Q: The target is a helix-turn-helix protein from Sphingomonadaceae: MVRYLSLDETVSETIRILAENCRRRRAALGLSQAELAERTGIAVSHTSNIENARANPTVEILDLLAGEFGCRTAALLMPMDDEPSG

The starting binder is a nanobody, numbered sequentially like the target: QVQLQESGGGLVQAGGSLRLSCTTSGFPFGVNILSWFRQAPGEEREFVGAILVFDGDTDYADSVKGRFTISRDNAKNTFYLQMNSLKTEDTAVYYCAKIRSYSGLRYVSGVAYWGQGTQVTVSS

This is the structural model for those sequences.
């Protein structure tokens, strides 16, 4: 069963929110995608796919990302506040 | 390479206070989830508390809520555990730990790197 065909706007929106969180939080830490992948043990291609809203990662992947970002895992699935102060 | 180093342990009377420090080094992007654990003689390591640096959130074991506070020095790679109203049952070796993943912050299995520990002894 393919869940990536955008048959459900809520699923697509959540994946976009995750992508934005990961992109912004990685950038705030000054990490490249490759460096984040190294730190988390997540494949670089998977990290890239997450940030481009092309992946539906497991909760375990989200936990690893949250560990490096220093946030609750749930925060990755919620719209971020205004632009980070930085 | 990467290191966590606790300091500030010692002997203190019950009801007293003590502040532990955890200095981190060799982490190029810092330590963003830091937990404290403790181990009394003959017991397993148990969770004390954690800080999530970017959210600013803290989490504490029920046994220490209201008495212990975790904080971070804004300009330094140093974390603190302020322990107030100490009890004899707080006697243990205290460890700081860098956490690998968010869901593991309360568990020994979630620790990526341990410090060497510092002894805290609370006398009656």
């Amino acid at each position: 069963m393919v869940r990536y065909l955008s048959l459900d706007e809520t699923v697509s929106e959540t994946i976009r929110i995750l992508a934005e969180n990961c992109r912004r939080r990685r950038a705030a830490l000054g990490l490249s995608q490759a460096e984040l992948a190294e730190r988390t043990g997540i494949a670089v291609s998977h990290t890239s796919n997450i940030e481009n809203a092309r992946a539906n990662p497991t909760v375990e992947i989200l936990d690893l990302l949250a560990g490096e970002f220093g946030c609750r895992t749930a925060a990755l699935l919620m719209p971020m506040d205004d632009e980070p102060s930085g | 390479q990467v290191q966590l180093q606790e300091s500030g342990g010692g002997l203190v009377q019950a009801g007293g206070s003590l502040r532990l420090s955890c200095t981190t080094s060799g982490f190029p992007f810092g330590v963003n989830i830091l937990s404290w654990f403790r181990q009394a003689p003959g017991e397993e390591r148990e969770f004390v508390g954690a800080i999530l640096v970017f959210d600013g959130d803290t989490d504490y074991a029920d046994s220490v809520k209201g008495r212990f506070t975790i904080s971070r020095d804004n300009a330094k790679n140093t974390f603190y555990l302020q322990m107030n109203s100490l009890k004899t049952e707080d006697t243990a070796v205290y460890y700081c730990a860098k956490i690998r993943s968010y869901s593991g912050l309360r568990y020994v299995s979630g620790v990526a790197y341990w410090g060497q520990g510092t002894q805290v002894t609370v006398s009656s």

Where do they meet?

A: On target helices and loops around Leu29 to Arg39 and Asp63 to Thr73. The binder's CDR2 lies along target Gly70 to Arg72, CDR1 reaches Arg39, and CDR3 meets Asp63 and Glu68. All structures and binding outcomes here are computed, not measured.

Q: Does leucine in place of Phe54 cost us any binding?

A: Yes, predicted binding falls, so the starting design remains the incumbent. Phe54 rests against target Leu29 and shares a backbone hydrogen bond with Gly70. The variant has no reliable pose, suggesting leucine cannot replace the broad ring.

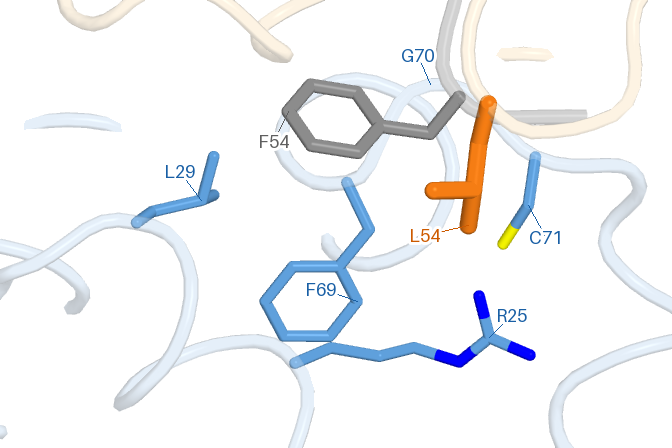
Leucine (orange) in place of Phe54 (gray), with target Leu29 and Gly70 in blue. Dashes in these pictures mark polar contacts in a single prediction; only those that persist from model to model count as bonds in the text.

Q: True or false: tyrosine in place of Leu52, with isoleucine in place of Ser101, would cost some binding.

A: True, modelled binding drops. Leu52 lies against target Gly70 to Arg72, and Ser101 against Asp63 and Leu64. Larger side chains may crowd these spots, but no dependable pose shows it.

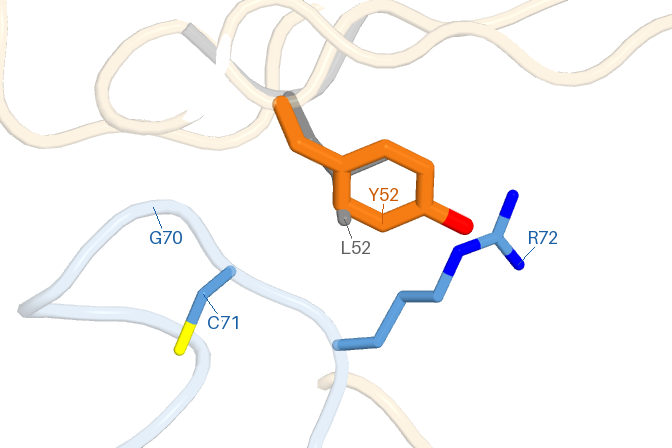
Tyrosine in place of Leu52, beside target Gly70, Cys71 and Arg72.

Q: How would threonine in place of Pro28 change engagement?

A: It strengthens predicted engagement and joins the incumbent. Either residue only grazes target Arg39, so local contacts don't explain the gain, though binder Phe54 now reaches target Met80.

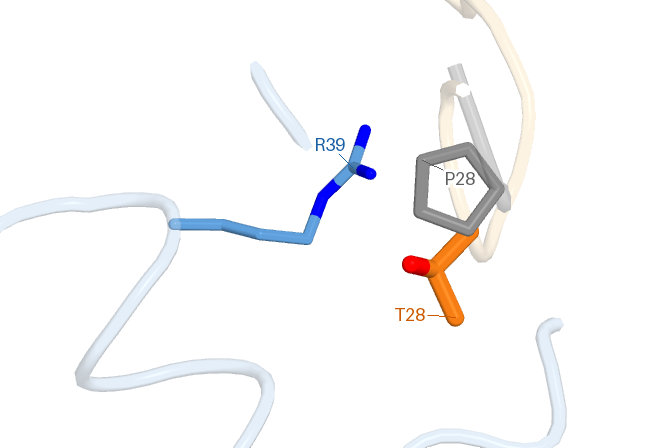
Threonine in place of Pro28, near target Arg39.

Q: Do arginine in place of Phe29, serine in place of Ile33, glutamine in place of Leu52 and asparagine in place of Ser103 disrupt association?

A: No, computed association is about the same, and the incumbent stays. The first three trade some packing for hydrogen bonds to the target backbone at Gly30, Gly67 and Cys71, perhaps an even exchange. Asn103 keeps the bond to target Asp63.

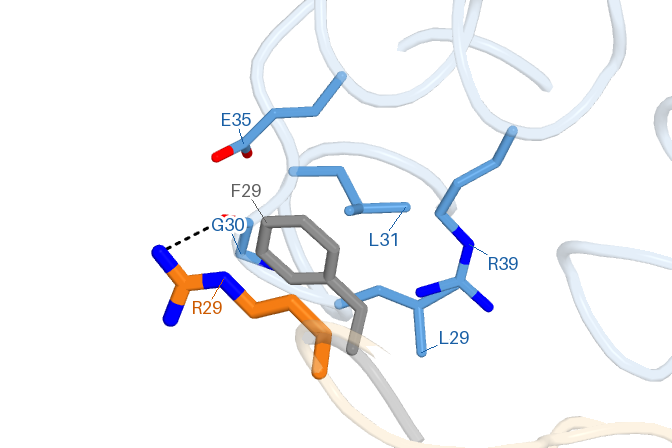
Arginine in place of Phe29, near target Leu29, Gly30 and Leu31.

Q: Do leucine in place of Asn32, serine in place of Ile33, tyrosine in place of Asp55 and arginine in place of Ser103 cost anything?

A: Yes, much predicted binding is lost, with no credible pose. In the incumbent, Asn32 bonds to target Glu68's backbone, Asp55 pairs with Arg25, and Ser103 bonds to Asp63. Losing any of these polar links could contribute.

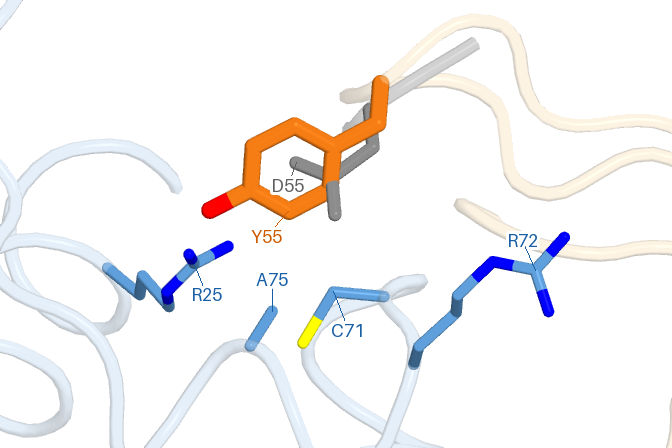
Tyrosine in place of Asp55, overlaid on the earlier pose near target Arg25 and Cys71.

Q: True or false: asparagine in place of both Phe29 and Ile33, glutamate in place of Asp55 and alanine in place of Ile99 would cost binding.

A: False; predicted binding rises greatly, and all four carry forward. Asn29 hydrogen-bonds to the target backbone at Leu29 and Gly30, and Asn33 at Gly67, where hydrophobic residues offered only packing. Glu55 gives up the salt bridge to target Arg25 and makes a backbone bond with Gly70; Ala99 has no lasting contact. Exposed backbone plausibly suits small amides, though no edit is isolated.

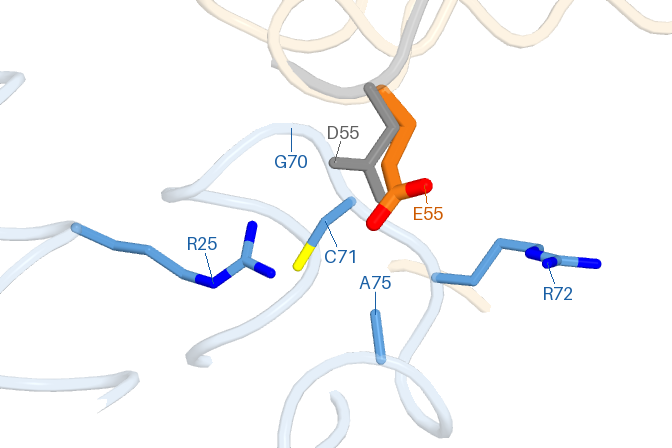
Glutamate in place of Asp55, near target Arg25, Gly70 and Cys71.

Q: How would arginine in place of Asn29, glutamine in place of Leu52, lysine in place of Arg100 and tryptophan in place of Tyr102 change engagement?

A: They sharply weaken modelled engagement, leaving the pose uncertain. Arg29 and Gln52 are tolerated in an earlier combination, but arginine now displaces a backbone-bonding asparagine. Tryptophan might also fit poorly where Tyr102 leans on target Arg72.

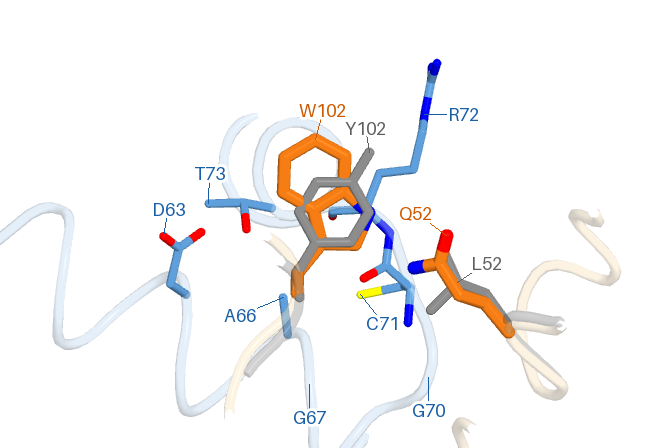
Tryptophan in place of Tyr102 and glutamine in place of Leu52, around target Asp63, Cys71 and Arg72.

Q: Do tyrosine in place of Asn29 and asparagine in place of Val53 disrupt association?

A: Yes, predicted association is badly disrupted, and no firm pose emerges. Val53 only brushes target Gly70, so losing Asn29's hydrogen bonds is a tempting, unproven explanation.

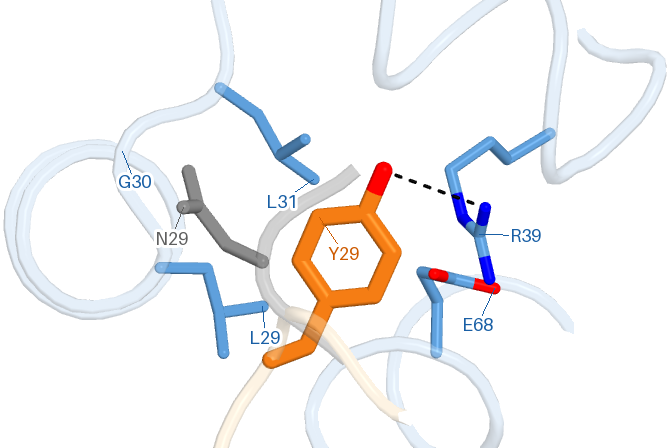
Tyrosine in place of Asn29, near target Leu29 and Gly30.

Q: Do serine in place of binder Gly30 and glycine in place of Ser103 cost any binding?

A: Yes, computed binding declines. Ser30 keeps the backbone bond to target Arg39, but Gly103 loses both bonds to Asp63, and binder Ser101 loses its own. That thinner network probably matters.

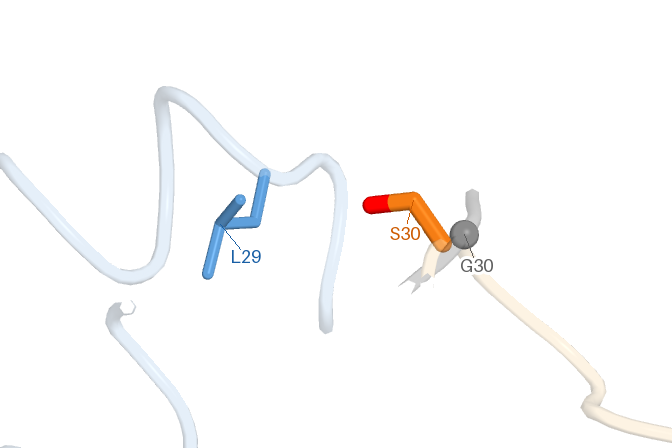
Serine in place of binder Gly30, near target Leu29.

Q: True or false: leucine in place of Glu55, glycine in place of both Asp57 and Ser101, and glutamate in place of Tyr102 would cost binding.

A: True, some predicted binding is lost. Glu55's backbone bond to target Gly70, Asp57's salt bridge to Arg72 and Ser101's bond to Asp63 disappear. Glu102 pairs with target Arg72 and bonds to Thr73, but sits near the like-charged Asp63, and apparently cannot compensate.

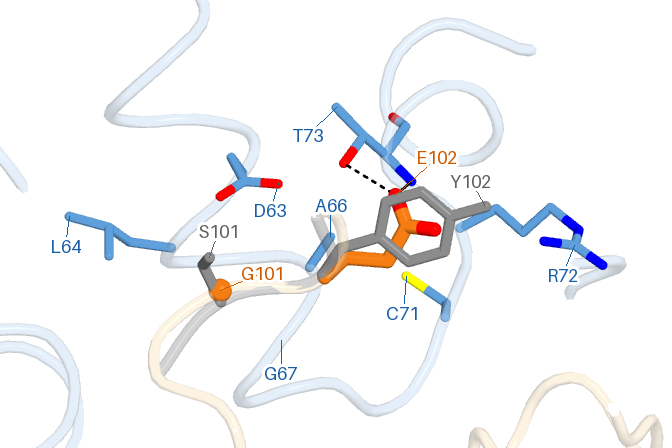
Glutamate in place of Tyr102 and glycine in place of Ser101, near target Asp63, Arg72 and Thr73.

Q: How would proline in place of Asn33, asparagine in place of Leu52, glycine in place of Arg100 and phenylalanine in place of Tyr102 change engagement?

A: Expected engagement is far weaker, with no trustworthy pose. Proline cannot donate Asn33's hydrogen bond to target Gly67, and glycine cannot reproduce Arg100's packing against target Leu64, but the blame can't be apportioned.

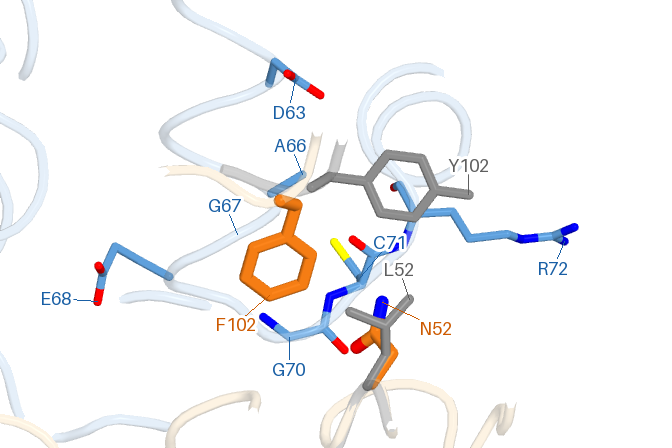
Phenylalanine in place of Tyr102 and asparagine in place of Leu52, overlaid on the earlier pose near target Cys71 and Arg72.

Q: Do alanine in place of Asn33, asparagine in place of Leu52, serine in place of Asp57 and glycine in place of Ser103 disrupt association?

A: Yes, severely in the prediction, and placement is unreliable. This round replaces side chains that hold target Gly67, Cys71, Arg72 and Asp63, possibly loosening all three loops together.

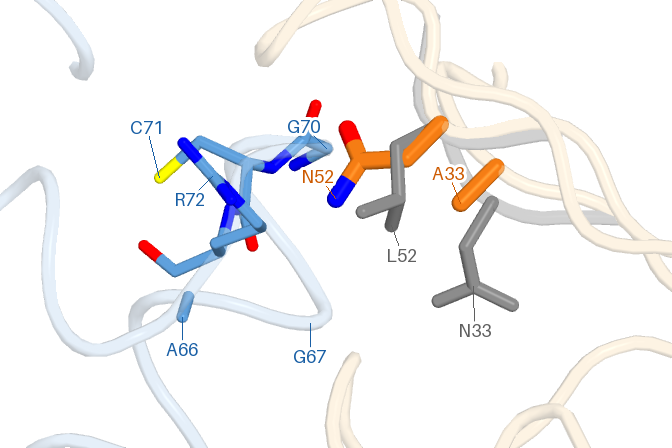
Asparagine in place of Leu52 and alanine in place of Asn33, overlaid on the earlier pose near target Gly67 and Cys71.

Q: Do glutamate in place of Arg100 and valine in place of Tyr102 cost anything?

A: Yes, modelled binding drops. Glu100 hardly reaches target Leu64. Val102 keeps the backbone bond to target Asp63 but touches Ala66 instead of Arg72. Binder Ser101 and Ser103 each lose a bond to Asp63, suggesting the loop sits less snugly.

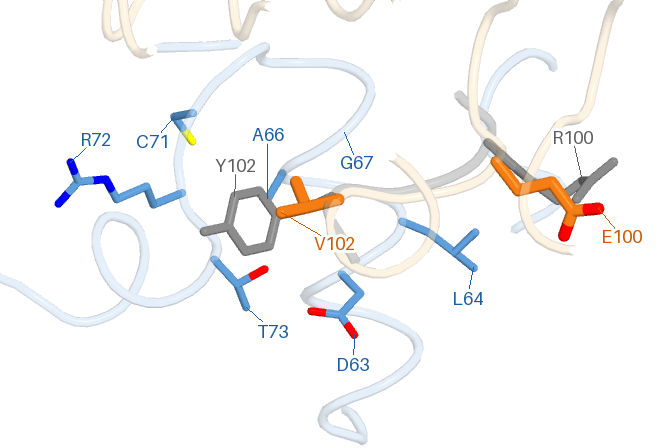
Valine in place of Tyr102 and glutamate in place of Arg100, near target Asp63, Leu64 and Ala66.

Q: True or false: aspartate in place of Glu55, with phenylalanine in place of Leu105, would cost binding.

A: False; it gains predicted binding and becomes the incumbent. Asp55 recovers the salt bridge to target Arg25 while keeping the Gly70 backbone bond. Binder Asn32 and Phe54 gain contact with target Leu29, and Phe54 with Met80. Phe105 has no stable contact, so the shorter acid seems the likelier cause, though it isn't tested alone.

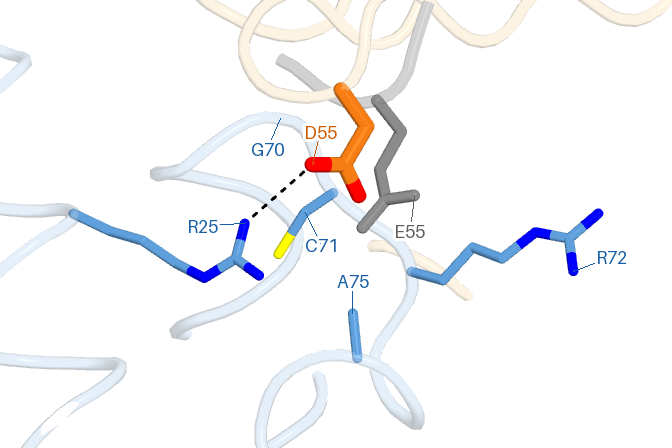
Aspartate in place of Glu55, near target Arg25, Gly70 and Cys71.

Q: How would arginine in place of Asn32 change engagement?

A: It greatly weakens computed engagement. Arginine still touches target Leu29 and Phe69 but loses the hydrogen bond to Glu68's backbone. Binder Phe54 also leaves target Ala28, Leu29 and Met80, as though the longer side chain unsettles it.

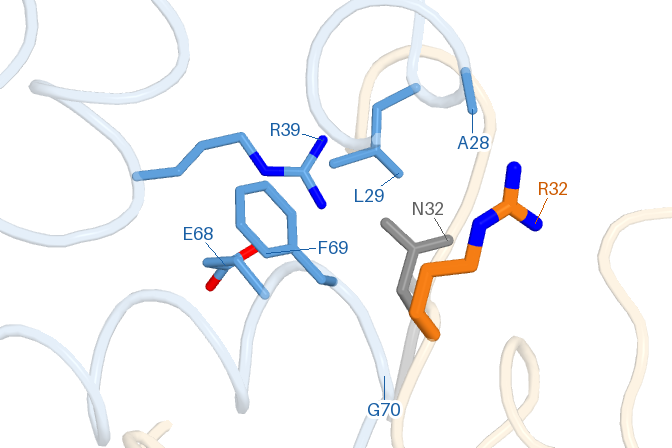
Arginine in place of Asn32, near target Leu29, Glu68 and Phe69.

Q: Do lysine in place of Asp55 and arginine in place of Tyr102 disrupt association?

A: Yes, predicted association suffers heavily, with no convincing pose. Asp55 pairs with target Arg25 and Tyr102 lies against Arg72, so positive charges there may be repelled.

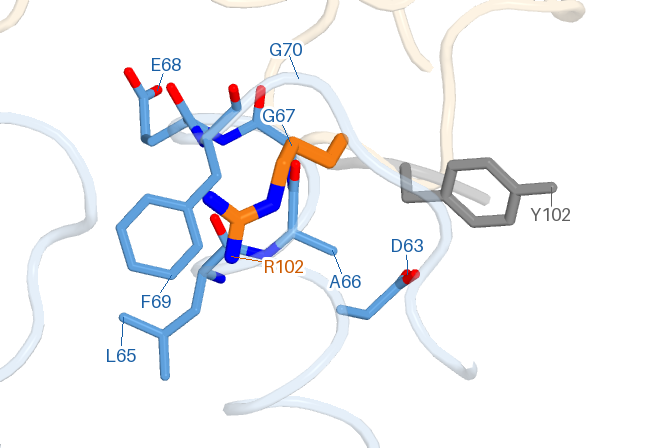
Arginine in place of Tyr102, overlaid on the earlier pose near target Asp63 and Ala66.

Q: Which design comes out best?

A: The incumbent, with threonine in place of Pro28, asparagine in place of Phe29 and Ile33, alanine in place of Ile99 and phenylalanine in place of Leu105. Its interface is confidently modelled, and its predicted binding far exceeds the starting design's: QVQLQESGGGLVQAGGSLRLSCTTSGFTNGVNNLSWFRQAPGEEREFVGAILVFDGDTDYADSVKGRFTISRDNAKNTFYLQMNSLKTEDTAVYYCAKARSYSGFRYVSGVAYWGQGTQVTVSS

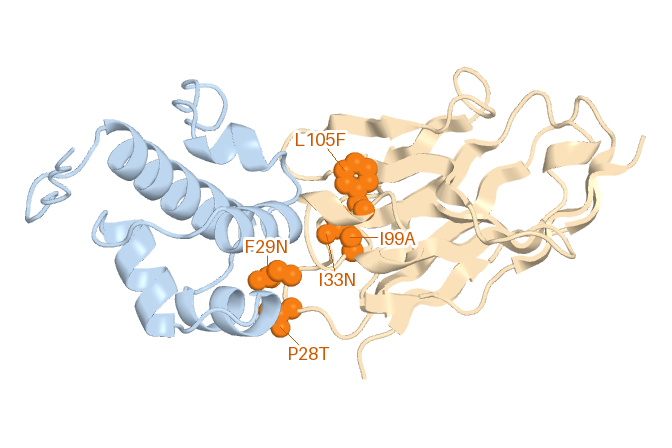
The final complex, with the target pale blue, the binder pale orange and changed side chains as orange spheres.

Q: What does this target want from a binder?

A: The predictions favor small amides at binder positions 29, 32 and 33, bonding to the target backbone at Gly30, Glu68 and Gly67. In CDR2 they favor an aromatic Phe54 against target Leu29 and Met80, with aspartates at 55 and 57 facing Arg25 and Arg72. In CDR3, the preferred design has Lys98 paired with target Glu68, serines at 101 and 103 holding Asp63, and Tyr102 against Arg72.

Single edits argue against leucine at binder position 54 and arginine at 32. Combined edits, less decisively, argue against removing the acid at 55, replacing Tyr102, or trimming its flanking serines to glycine.